# Questions at a greasy helix with charged edges: a binder for a RimI-like acetylase

The target is a ribosomal protein S18 acetylase RimI-like enzyme from Stackebrandtia: MRYVEYESTPGRRLPKMAVAVRLSDRPQDLVVCAALSAEYNGEEPRRALVNAQQHVAKPRNALFVATGPDGGIVGYARISYVTTPPNPAPDSAPEGYYLGGMVIDPRFRRRGVGTRLTTERLKFIANRSADAWYLVNKDNRASIALHVAHDFHETTREFTFPGVVFDGPGGILCHKRLDESATRCRGCP

The binder is a 66-residue miniprotein, which starts as: MSERTVLAEIELDGRTIFFIQDGDTIVITANGGPIPSAHAERVLRFLREIFPEELAGIDPSRLRRR

Folding the sequences together gives this model.
Amino acid sequence: MRYVEYESTPGRRLPKMAVAVRLSDRPQDLVVCAALSAEYNGEEPRRALVNAQQHVAKPRNALFVATGPDGGIVGYARISYVTTPPNPAPDSAPEGYYLGGMVIDPRFRRRGVGTRLTTERLKFIANRSADAWYLVNKDNRASIALHVAHDFHETTREFTFPGVVFDGPGGILCHKRLDESATRCRGCP
Amino acid sequence: MSERTVLAEIELDGRTIFFIQDGDTIVITANGGPIPSAHAERVLRFLREIFPEELAGIDPSRLRRR
């Protein structure tokens, strides 16, 4: 999928954009991110705002924003820590850090913003866990291609996830093993 | 002082968003600071879907200067 002709112009790649990526819990950033979700994901506006506020309030969750040269947010992405009860159902998704909630303003797509957001999210998770997880709709070819480029691998298509119902084509649970060498280096002096 | 007027105020889960007339422009502020002008129109459209009566009087043409 790396070659996926997601680009509308055959054989052409857009120039990478200089962006800064940072963690955020700023009230003004939450409003902008909710507005971006409503505009580009079609999320109902009140739900988008409530979800943005609730997400940042949870422990170990994270919001990353990408800003362009004028300081405006051009995209965002989230990390969610998913907990499991002591006796999870056999098909329950694993407890851990999940990538999700990425929106990039269409005017800035295919300029490396998604790669930067994903790289920074993986760095955040690598300091905290050996595993990163990812859920994607089977029809989202761009998201699948991005995560395959970051060495995520499909684990299963038969799973349950708290608060999420997959209808139609269903979802894919993907996994990346992270910090094998970093952990071993720590133990090597 | 010279003309800062609160045109609208909305509350969301302990967060307050102000629409402020500052000279001939309107600035949107939240508890953590101002909304950048690049997003002002997007944020107004978004919040109007949630608070249509509170924000009905806000003139979007005044957002673009700042």
């Amino acid at each position: 999928m790396r070659y996926v002709e997601y680009e509308s112009t055959p054989g052409r790649r857009l120039p990478k954009m200089a962006v800064a990526v940072r963690l955020s819990d700023r009230p003004q950033d939450l409003v902008v991110c909710a507005a971006l979700s409503a505009e580009y994901n079609g999320e109902e506006p009140r739900r988008a705002l409530v979800n943005a506020q609730q997400h940042v309030a949870k422990p170990r969750n994270a919001l990353f924003v990408a800003t362009g040269p004028d300081g405006g947010i051009v995209g965002y992405a989230r990390i969610s820590y998913v907990t499991t009860p002591p006796n999870p159902a056999p098909d329950s998704a694993p407890e851990g850090y999940y990538l999700g909630g990425m929106v990039i303003d269409p005017r800035f797509r295919r300029r490396g913003v998604g790669t930067r957001l994903t790289t920074e999210r993986l760095k955040f998770i690598a300091n905290r866990s050996a595993d990163a997880w990812y859920l994607v709709n089977k029809d989202n070819r761009a998201s699948i291609a991005l995560h395959v480029a970051h060495d995520f691998h499909e684990t299963t298509r038969e799973f349950t996830f708290p608060g999420v119902v997959f209808d139609g084509p269903g979802g894919i649970l993907c996994h990346k093993r992270l910090d094998e060498s970093a952990t071993r280096c720590r133990g090597c002096p | 002082m010279s003309e800062r007027t609160v045109l609208a105020e909305i509350e969301l889960d302990g967060r307050t968003i102000f629409f402020i007339q500052d000279g001939d422009t309107i600035v949107i502020t939240a508890n953590g600071g101002p909304i950048p002008s690049a997003h002002a129109e997007r944020v107004l459209r978004f919040l109007r879907e949630i608070f249509p009566e509170e924000l009905a009087g806000i003139d979007p043409s005044r957002l673009r200067r700042r």

The site poses a mixed chemical problem. Target helices offer alanines, leucines and valines, which favor greasy partners, yet Glu39, Asp105 and Arg107 bring charge and Gln53 wants polar company. The starting binder sets Phe46 among the small hydrophobic residues and Arg42 beside the acids. Every structure and outcome here is computed, not measured: a structure prediction model judges how well each variant's interface holds together. Each round edits the best design so far, and its edits are kept only if the prediction improves.

## Ala30 to Leu, Phe46 to Glu

Q: Binder Ala30, on a strand, packs against target Pro27 and Gln28. Binder Phe46, on the helix, sits among target Ala34, Ala35, Ala38, Pro45, Ala48 and Leu49. Determine whether the variant with Ala30 to Leu and Phe46 to Glu retains, exceeds or falls short of the predicted binding of the best design so far.

A: It is predicted to fall far short. The model finds no reliable pose, so there are no new contacts to read. A charged Glu in a greasy pocket is a plausible cause, but Leu30 may share the blame.

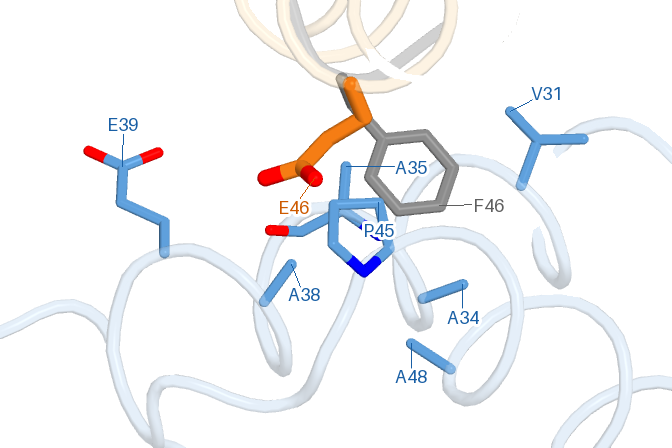
Phe46 to Glu, laid onto the earlier design's pose, with the old side chain gray, the new one orange and target residues Val31, Ala34, Ala35, Ala38, Glu39, Pro45 and Ala48 blue. Only one of the repeated predictions is pictured each time, with dashes for its possible hydrogen bonds; the text goes by what most predictions agree on, which may be fewer bonds.

## Glu49 to Trp

Q: Binder Glu49 lies on the helix and rests on target Pro45. Is Glu49 to Trp, the only edit this round, likely to strengthen binding?

A: No, it probably weakens it, by the model's estimate. Trp49 still rests on Pro45, so the contacts do not explain the drop. Extra aromatic bulk evidently earns no predicted benefit here.

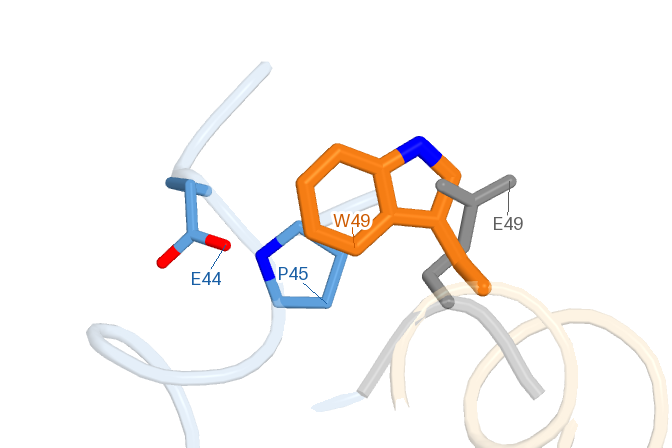
Glu49 to Trp, beside target residues Glu44 and Pro45.

## Asn31 to Ile, Phe46 to Met

Q: Binder Asn31, in a loop, only grazes target Pro27, while Phe46 fills its pocket of alanines, Pro45 and Leu49. Would Asn31 to Ile and Phe46 to Met together make the binder better?

A: Probably not; it looks worse in the prediction. Met46 keeps most of the pocket but loses Ala48, Ile31 finds no steady partner, and the backbone hydrogen bond from binder Ile50 to target Arg46 disappears. Leu12 and Asp13 each gain a contact, on Arg46 and Val50. Losing the aromatic ring may matter, though the edits are not separated.

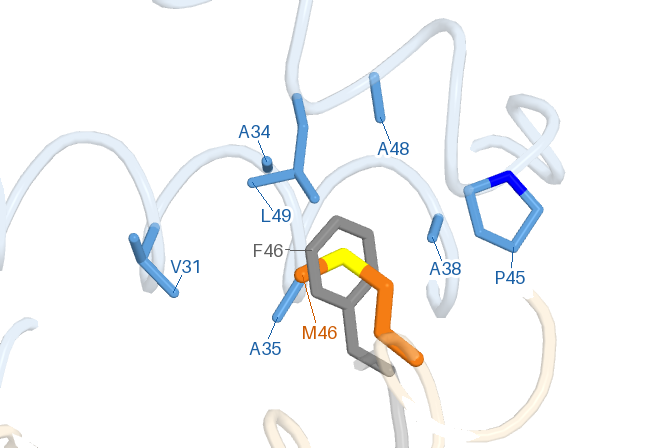
Phe46 to Met, with target residues Val31, Ala34, Ala35, Ala38, Pro45, Ala48 and Leu49.

## Asp13 to Asn, Ala38 to Phe, Phe46 to Tyr

Q: Binder Asp13 packs on target Gln53, loop residue Ala38 scarcely meets Asp70, and Phe46 is in its usual pocket. I'm curious, and would appreciate your insight, about whether Asp13 to Asn, Ala38 to Phe and Phe46 to Tyr leave the target bound more firmly than the best design so far does.

A: No, less firmly, the model predicts. Yet contacts are gained: Asn13 hydrogen-bonds to Gln53, Phe38 reaches Gly72 and Phe108, and Tyr46 hydrogen-bonds to the backbone of Pro45 and Leu49. Tyr46 no longer packs on Leu49, and Gly32 loses its backbone hydrogen bond to Gln28. A polar hydroxyl in a greasy pocket may cost more than it returns, but the three edits came together.

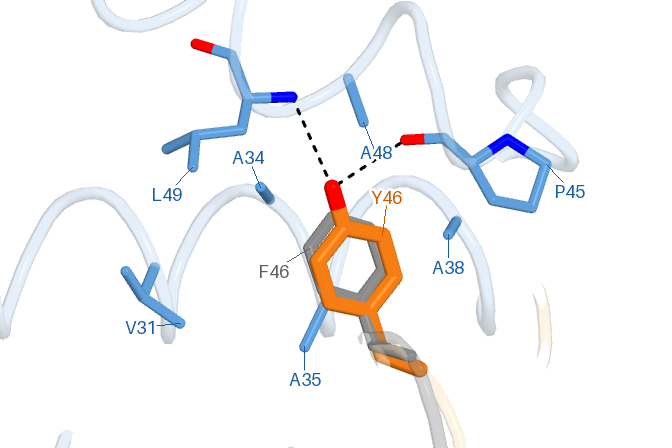
Phe46 to Tyr, with target residues Val31, Ala34, Ala35, Ala38, Pro45, Ala48 and Leu49.

## Ile17 to Met

Q: Binder Ile17, on a strand, makes only slight contact with target Val31. Gain, loss or no change from Ile17 to Met, tried alone?

A: No real change is predicted, so Ile17 stays. Met17 does pack on Val31, but it exchanges one greasy side chain for another at a single small contact, which probably explains the flat result.

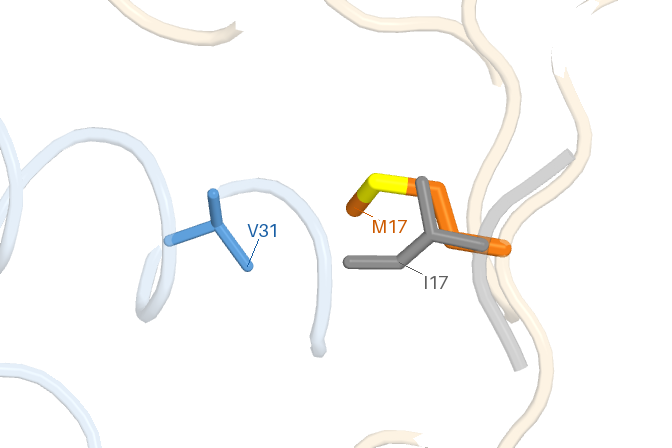
Ile17 to Met, beside target residue Val31.

## Asp13 to Asn, Ile17 to Tyr, Phe46 to Ile

Q: Asp13 packs on target Gln53, Ile17 grazes Val31, and Phe46 fills the alanine pocket. Would Asp13 to Asn, Ile17 to Tyr and Phe46 to Ile leave the binder binding the target any differently from the best design so far?

A: Yes, more weakly, according to the prediction. Asn13 hydrogen-bonds to Gln53, Leu12 adds a backbone hydrogen bond to the same residue, and Tyr17 packs on Val31. But Ile46 reaches only Ala34, Ala35 and Pro45, and Ile50 loses its backbone hydrogen bond to Arg46. The smaller side chain at 46 likely leaves the pocket underfilled.

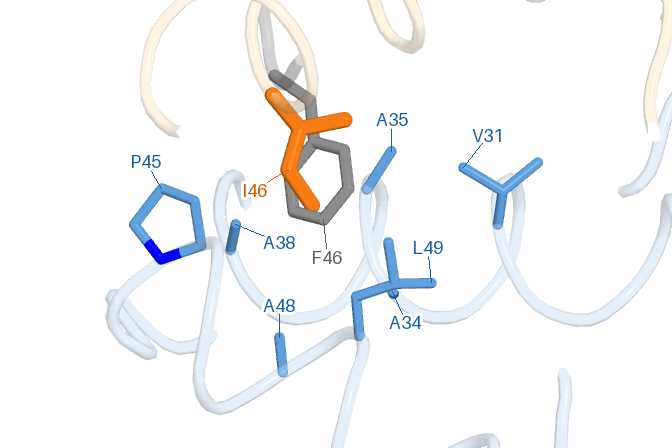
Phe46 to Ile, with target residues Val31, Ala34, Ala35, Ala38, Pro45, Ala48 and Leu49.

## Asp13 to Asn, Pro36 to Asp

Q: Asp13 packs on target Gln53, and binder Pro36, in a loop, has no steady partner. Determine whether the variant with Asp13 to Asn and Pro36 to Asp retains, exceeds or falls short of the predicted binding of the best design so far.

A: It is predicted to exceed it by a large margin, and both edits are carried forward. Asn13 hydrogen-bonds to Gln53, and Asp36 hydrogen-bonds to the backbone of Ile73. Two new polar contacts may explain the gain, though the round cannot divide the credit.

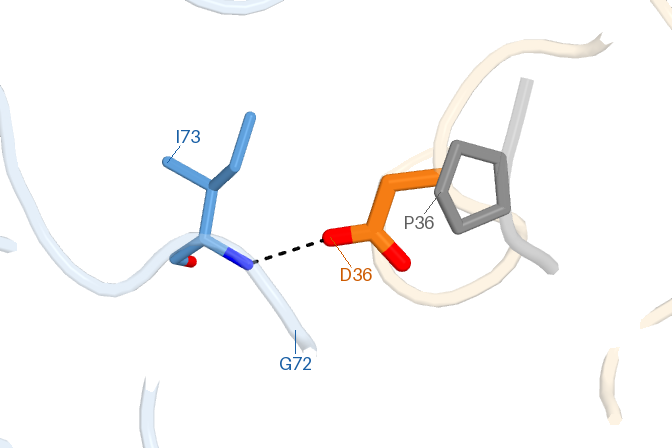
Pro36 to Asp, beside target residues Gly72 and Ile73.

## Ile17 to Val, Arg42 to Lys

Q: Ile17 now packs on target Val31. Binder Arg42, on the helix, packs on Ala35 and Leu36, forms salt bridges with Glu39 and Asp105, and hydrogen-bonds to Tyr40, despite having Arg107 nearby. Are Ile17 to Val and Arg42 to Lys likely to strengthen binding?

A: No, they probably weaken it badly, the model suggests. Lys42 keeps Glu39 but loses Asp105 and Tyr40, and Val17 loses Val31. Asn13 also trades its hydrogen bond to Gln53 for packing. Lys matches Arg in charge but offers fewer hydrogen-bonding groups, a likely part of the loss.

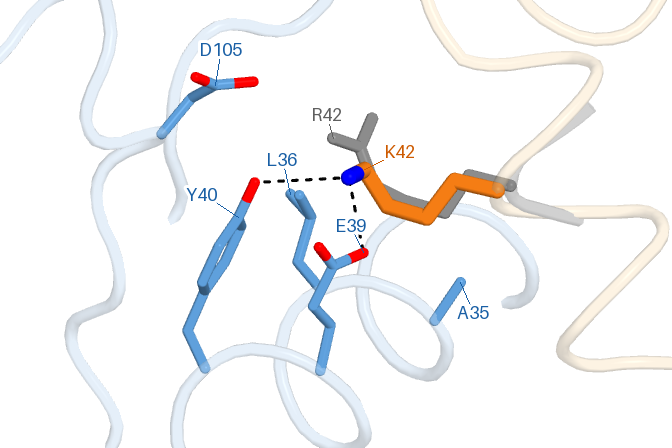
Arg42 to Lys, with target residues Ala35, Leu36, Glu39, Tyr40 and Asp105.

## Leu12 to Thr, Ile35 to Ala

Q: Binder Leu12, on a strand, packs on target Leu49 and gives a backbone hydrogen bond to Gln53, while loop residue Ile35 packs on Gln28. Would Leu12 to Thr and Ile35 to Ala make the binder better?

A: Probably not; it looks far worse in the model. Neither new residue holds a steady contact, and Ala30 and Gly32 both let go of Gln28. Phe46 gains Val31, apparently too little to compensate. Both edits shrink a greasy side chain, which fits the loss.

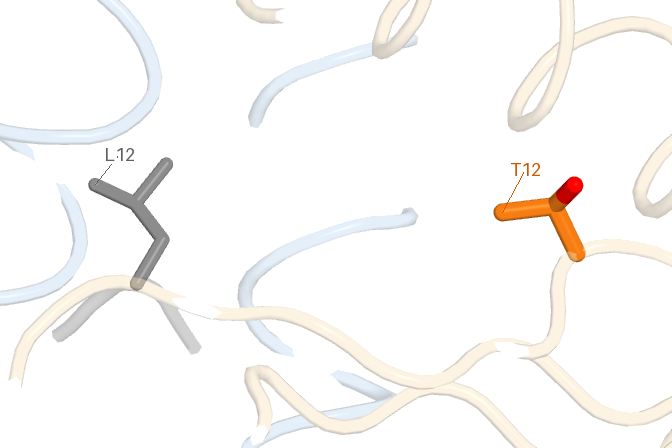
Leu12 to Thr, with the old binder laid onto the new pose and no target residue close enough to be drawn.

## Arg15 to Tyr

Q: Binder Arg15, on a strand, packs on target Pro27 and Gln53. I'm curious, and would appreciate your insight, about whether Arg15 to Tyr, made alone, leaves the target bound more firmly than the best design so far does.

A: Yes, more firmly, by prediction, and Tyr15 is kept. It touches Pro27 and Gln53 and adds Val31 and Leu49. Asn13 makes more of Gln53, though Asp36 loses its hydrogen bond to Ile73 and Gly32 its own to Gln28. An uncharged aromatic ring probably suits this greasy patch better than Arg does.

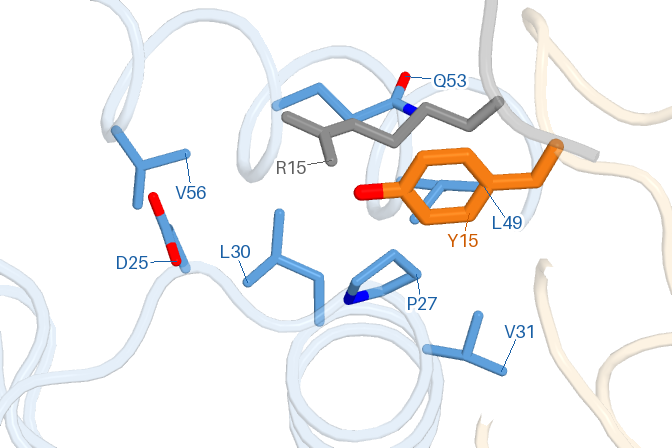
Arg15 to Tyr, with target residues Asp25, Pro27, Leu30, Val31, Leu49, Gln53 and Val56.

## Gly33 to Arg, Arg42 to Met, Glu49 to Leu

Q: Binder Gly33, in a loop, skims target Gln28; Arg42 holds Glu39, Asp105 and Tyr40; Glu49 rests on Pro45. Gain, loss or no change from Gly33 to Arg, Arg42 to Met and Glu49 to Leu?

A: A loss, the model predicts. Arg33 packs on Gln28 and Leu49 stays on Pro45, but Met42 keeps only Ala35 and Leu36. With no charge, Met cannot pair with the acids, a probable contributor among three edits.

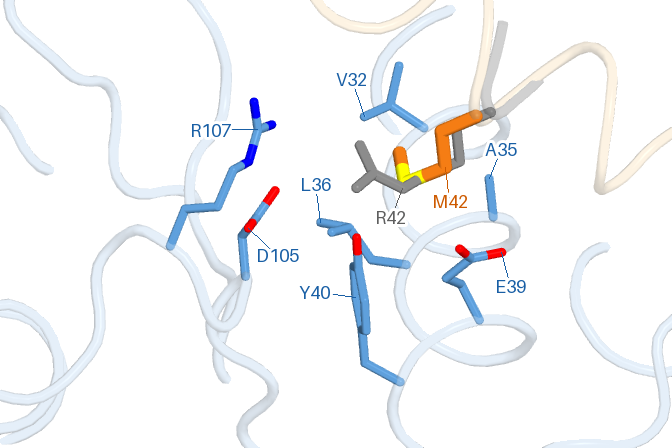
Arg42 to Met, with target residues Val32, Ala35, Leu36, Glu39, Tyr40, Asp105 and Arg107.

## Tyr15 to Arg, Ala30 to Glu, Arg42 to Tyr

Q: Tyr15 packs on target Pro27, Val31, Leu49 and Gln53, Ala30 on Pro27 and Gln28, and Arg42 holds its acids and Tyr40. Would Tyr15 to Arg, Ala30 to Glu and Arg42 to Tyr leave the binder binding the target any differently from the best design so far?

A: Yes, much more weakly, if the prediction holds. No trustworthy pose emerges, so no contacts can be compared. Removing the positive charge that faces the acids may contribute, but no single edit can be blamed.

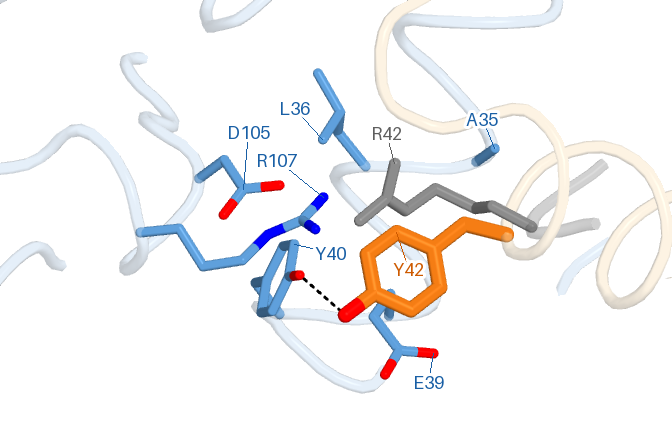
Arg42 to Tyr, with target residues Ala35, Leu36, Glu39, Tyr40, Asp105 and Arg107.

## Arg42 to Val, Phe51 to Trp

Q: Arg42 again pairs with target Glu39 and Asp105, and binder Phe51, in a loop, just brushes Arg46. Determine whether the variant with Arg42 to Val and Phe51 to Trp retains, exceeds or falls short of the predicted binding of the best design so far.

A: It is expected to fall short. Trp51 packs on Leu49, but Val42 touches only Glu39, and Val43 drops Val31. Val is short and uncharged, so it probably cannot replace Arg's polar contacts.

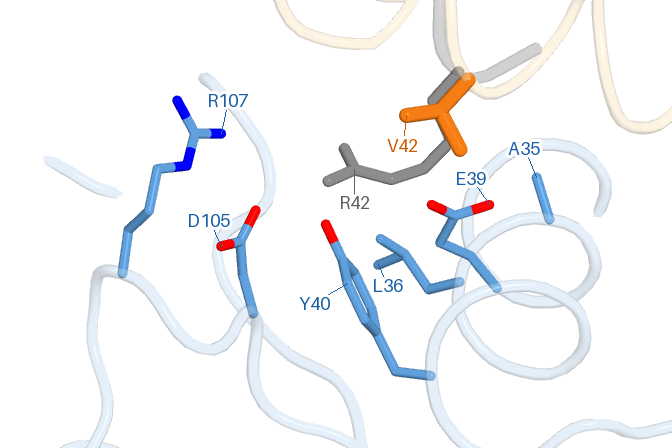
Arg42 to Val, with target residues Ala35, Leu36, Glu39, Tyr40, Asp105 and Arg107.

## Ile35 to Tyr, Arg45 to Lys

Q: Ile35 packs on target Gln28 and Val31, and binder Arg45, on the helix, forms a salt bridge with Glu39. Are Ile35 to Tyr and Arg45 to Lys likely to strengthen binding?

A: No, they probably weaken it, in the model's view. Tyr35 swaps Val31 for Val32, Lys45 makes no steady contact, and Asn13 loses its hydrogen bonds to Gln53. The missing salt bridge is a plausible cause, though not an isolated one.

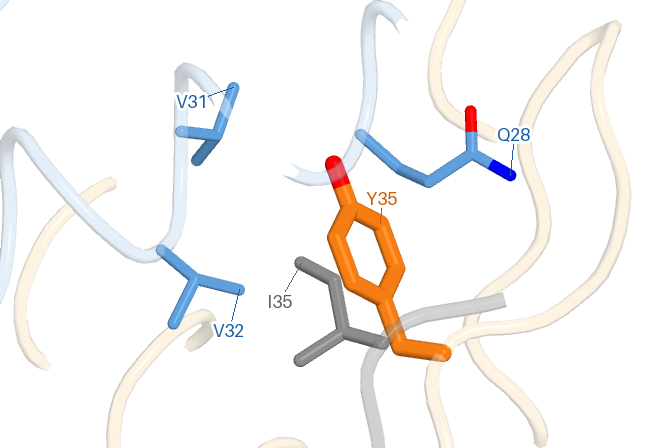
Ile35 to Tyr, with target residues Gln28, Val31 and Val32.

## Asp36 to Leu, Phe46 to Trp, Glu49 to Met

Q: Asp36 now barely meets target Gly72, Phe46 packs on Ala34, Ala35, Ala38 and Pro45, and Glu49 rests on Pro45. Would Asp36 to Leu, Phe46 to Trp and Glu49 to Met make the binder better?

A: Probably not; it looks about unchanged in the prediction, and none is kept. Trp46 adds Val31, Leu49 and a hydrogen bond to the backbone of Pro45; Leu36 packs on Gly71, and Met49 stays on Pro45. Asn13, however, loses Gln53. Gains and losses may cancel.

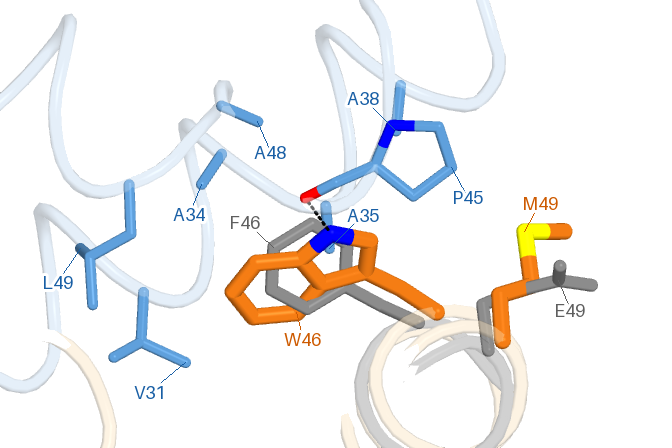
Phe46 to Trp and Glu49 to Met, with target residues Val31, Ala34, Ala35, Ala38, Pro45, Ala48 and Leu49.

## Leu12 to Ser, Pro34 to Glu, Ala38 to Ser

Q: Leu12 packs on target Leu49, Pro34 scarcely touches Gln28, and Ala38 has no steady partner. I'm curious, and would appreciate your insight, about whether Leu12 to Ser, Pro34 to Glu and Ala38 to Ser leave the target bound more firmly than the best design so far does.

A: Yes, more firmly, the model predicts, and all three are carried forward. Ser12 hydrogen-bonds to Gln53 through both backbone and side chain, while Glu34 and Ser38 make only faint contact. Phe46 regains Ala48 and Leu49, and Ile50 its backbone hydrogen bond to Arg46. A small polar residue facing Gln53 may help, but the edits are not separated.

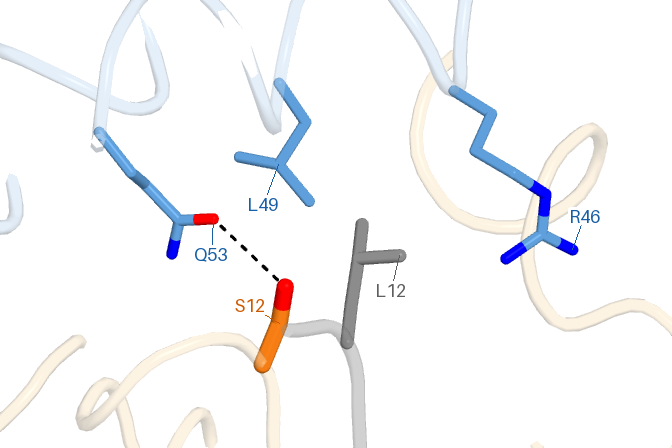
Leu12 to Ser, with target residues Arg46, Leu49 and Gln53.

## The design that stands at the end

The last variant is the overall best, predicted to be far better than the start. It carries Leu12 to Ser, Asp13 to Asn, Arg15 to Tyr, Pro34 to Glu, Pro36 to Asp and Ala38 to Ser: MSERTVLAEIESNGYTIFFIQDGDTIVITANGGEIDSSHAERVLRFLREIFPEELAGIDPSRLRRR

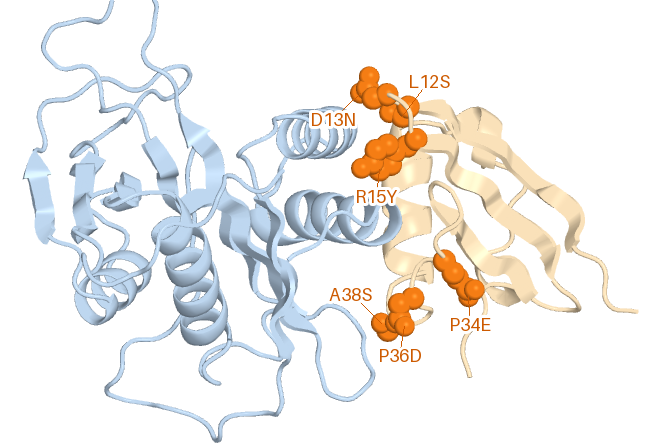
The whole final complex, target pale blue and binder pale orange, with the side chains that differ from the start as orange spheres.

## What this target wants from a binder

Q: Which positions carry the interface, and what does each need?

A: The predictions favor a large aromatic at 46, amid the target's alanines, Pro45 and Leu49. Phe stays throughout; Trp appears in a neutral set, while Glu, Met, Tyr and Ile all appear in weaker ones. They favor Arg at 42, facing Glu39 and Tyr40: Lys, Met, Tyr and Val all come with losses, though always alongside other edits. Tyr at 15 has the clearest support, having been tested alone.

Near Gln53, small polar residues look useful: Asn13 and Ser12 both arrive in improved sets, although Thr12 sits in a much weaker one, so polarity alone is no guarantee. Ile35 and Arg45 seem worth keeping, with less certainty. Asp36 arrives with a large predicted gain, but its hydrogen bond does not persist and Leu36 sits in a neutral set. Position 17 tolerates Met. What to avoid, on this evidence, is charge in the greasy pocket, loss of Arg42's polar contacts, and Trp at 49.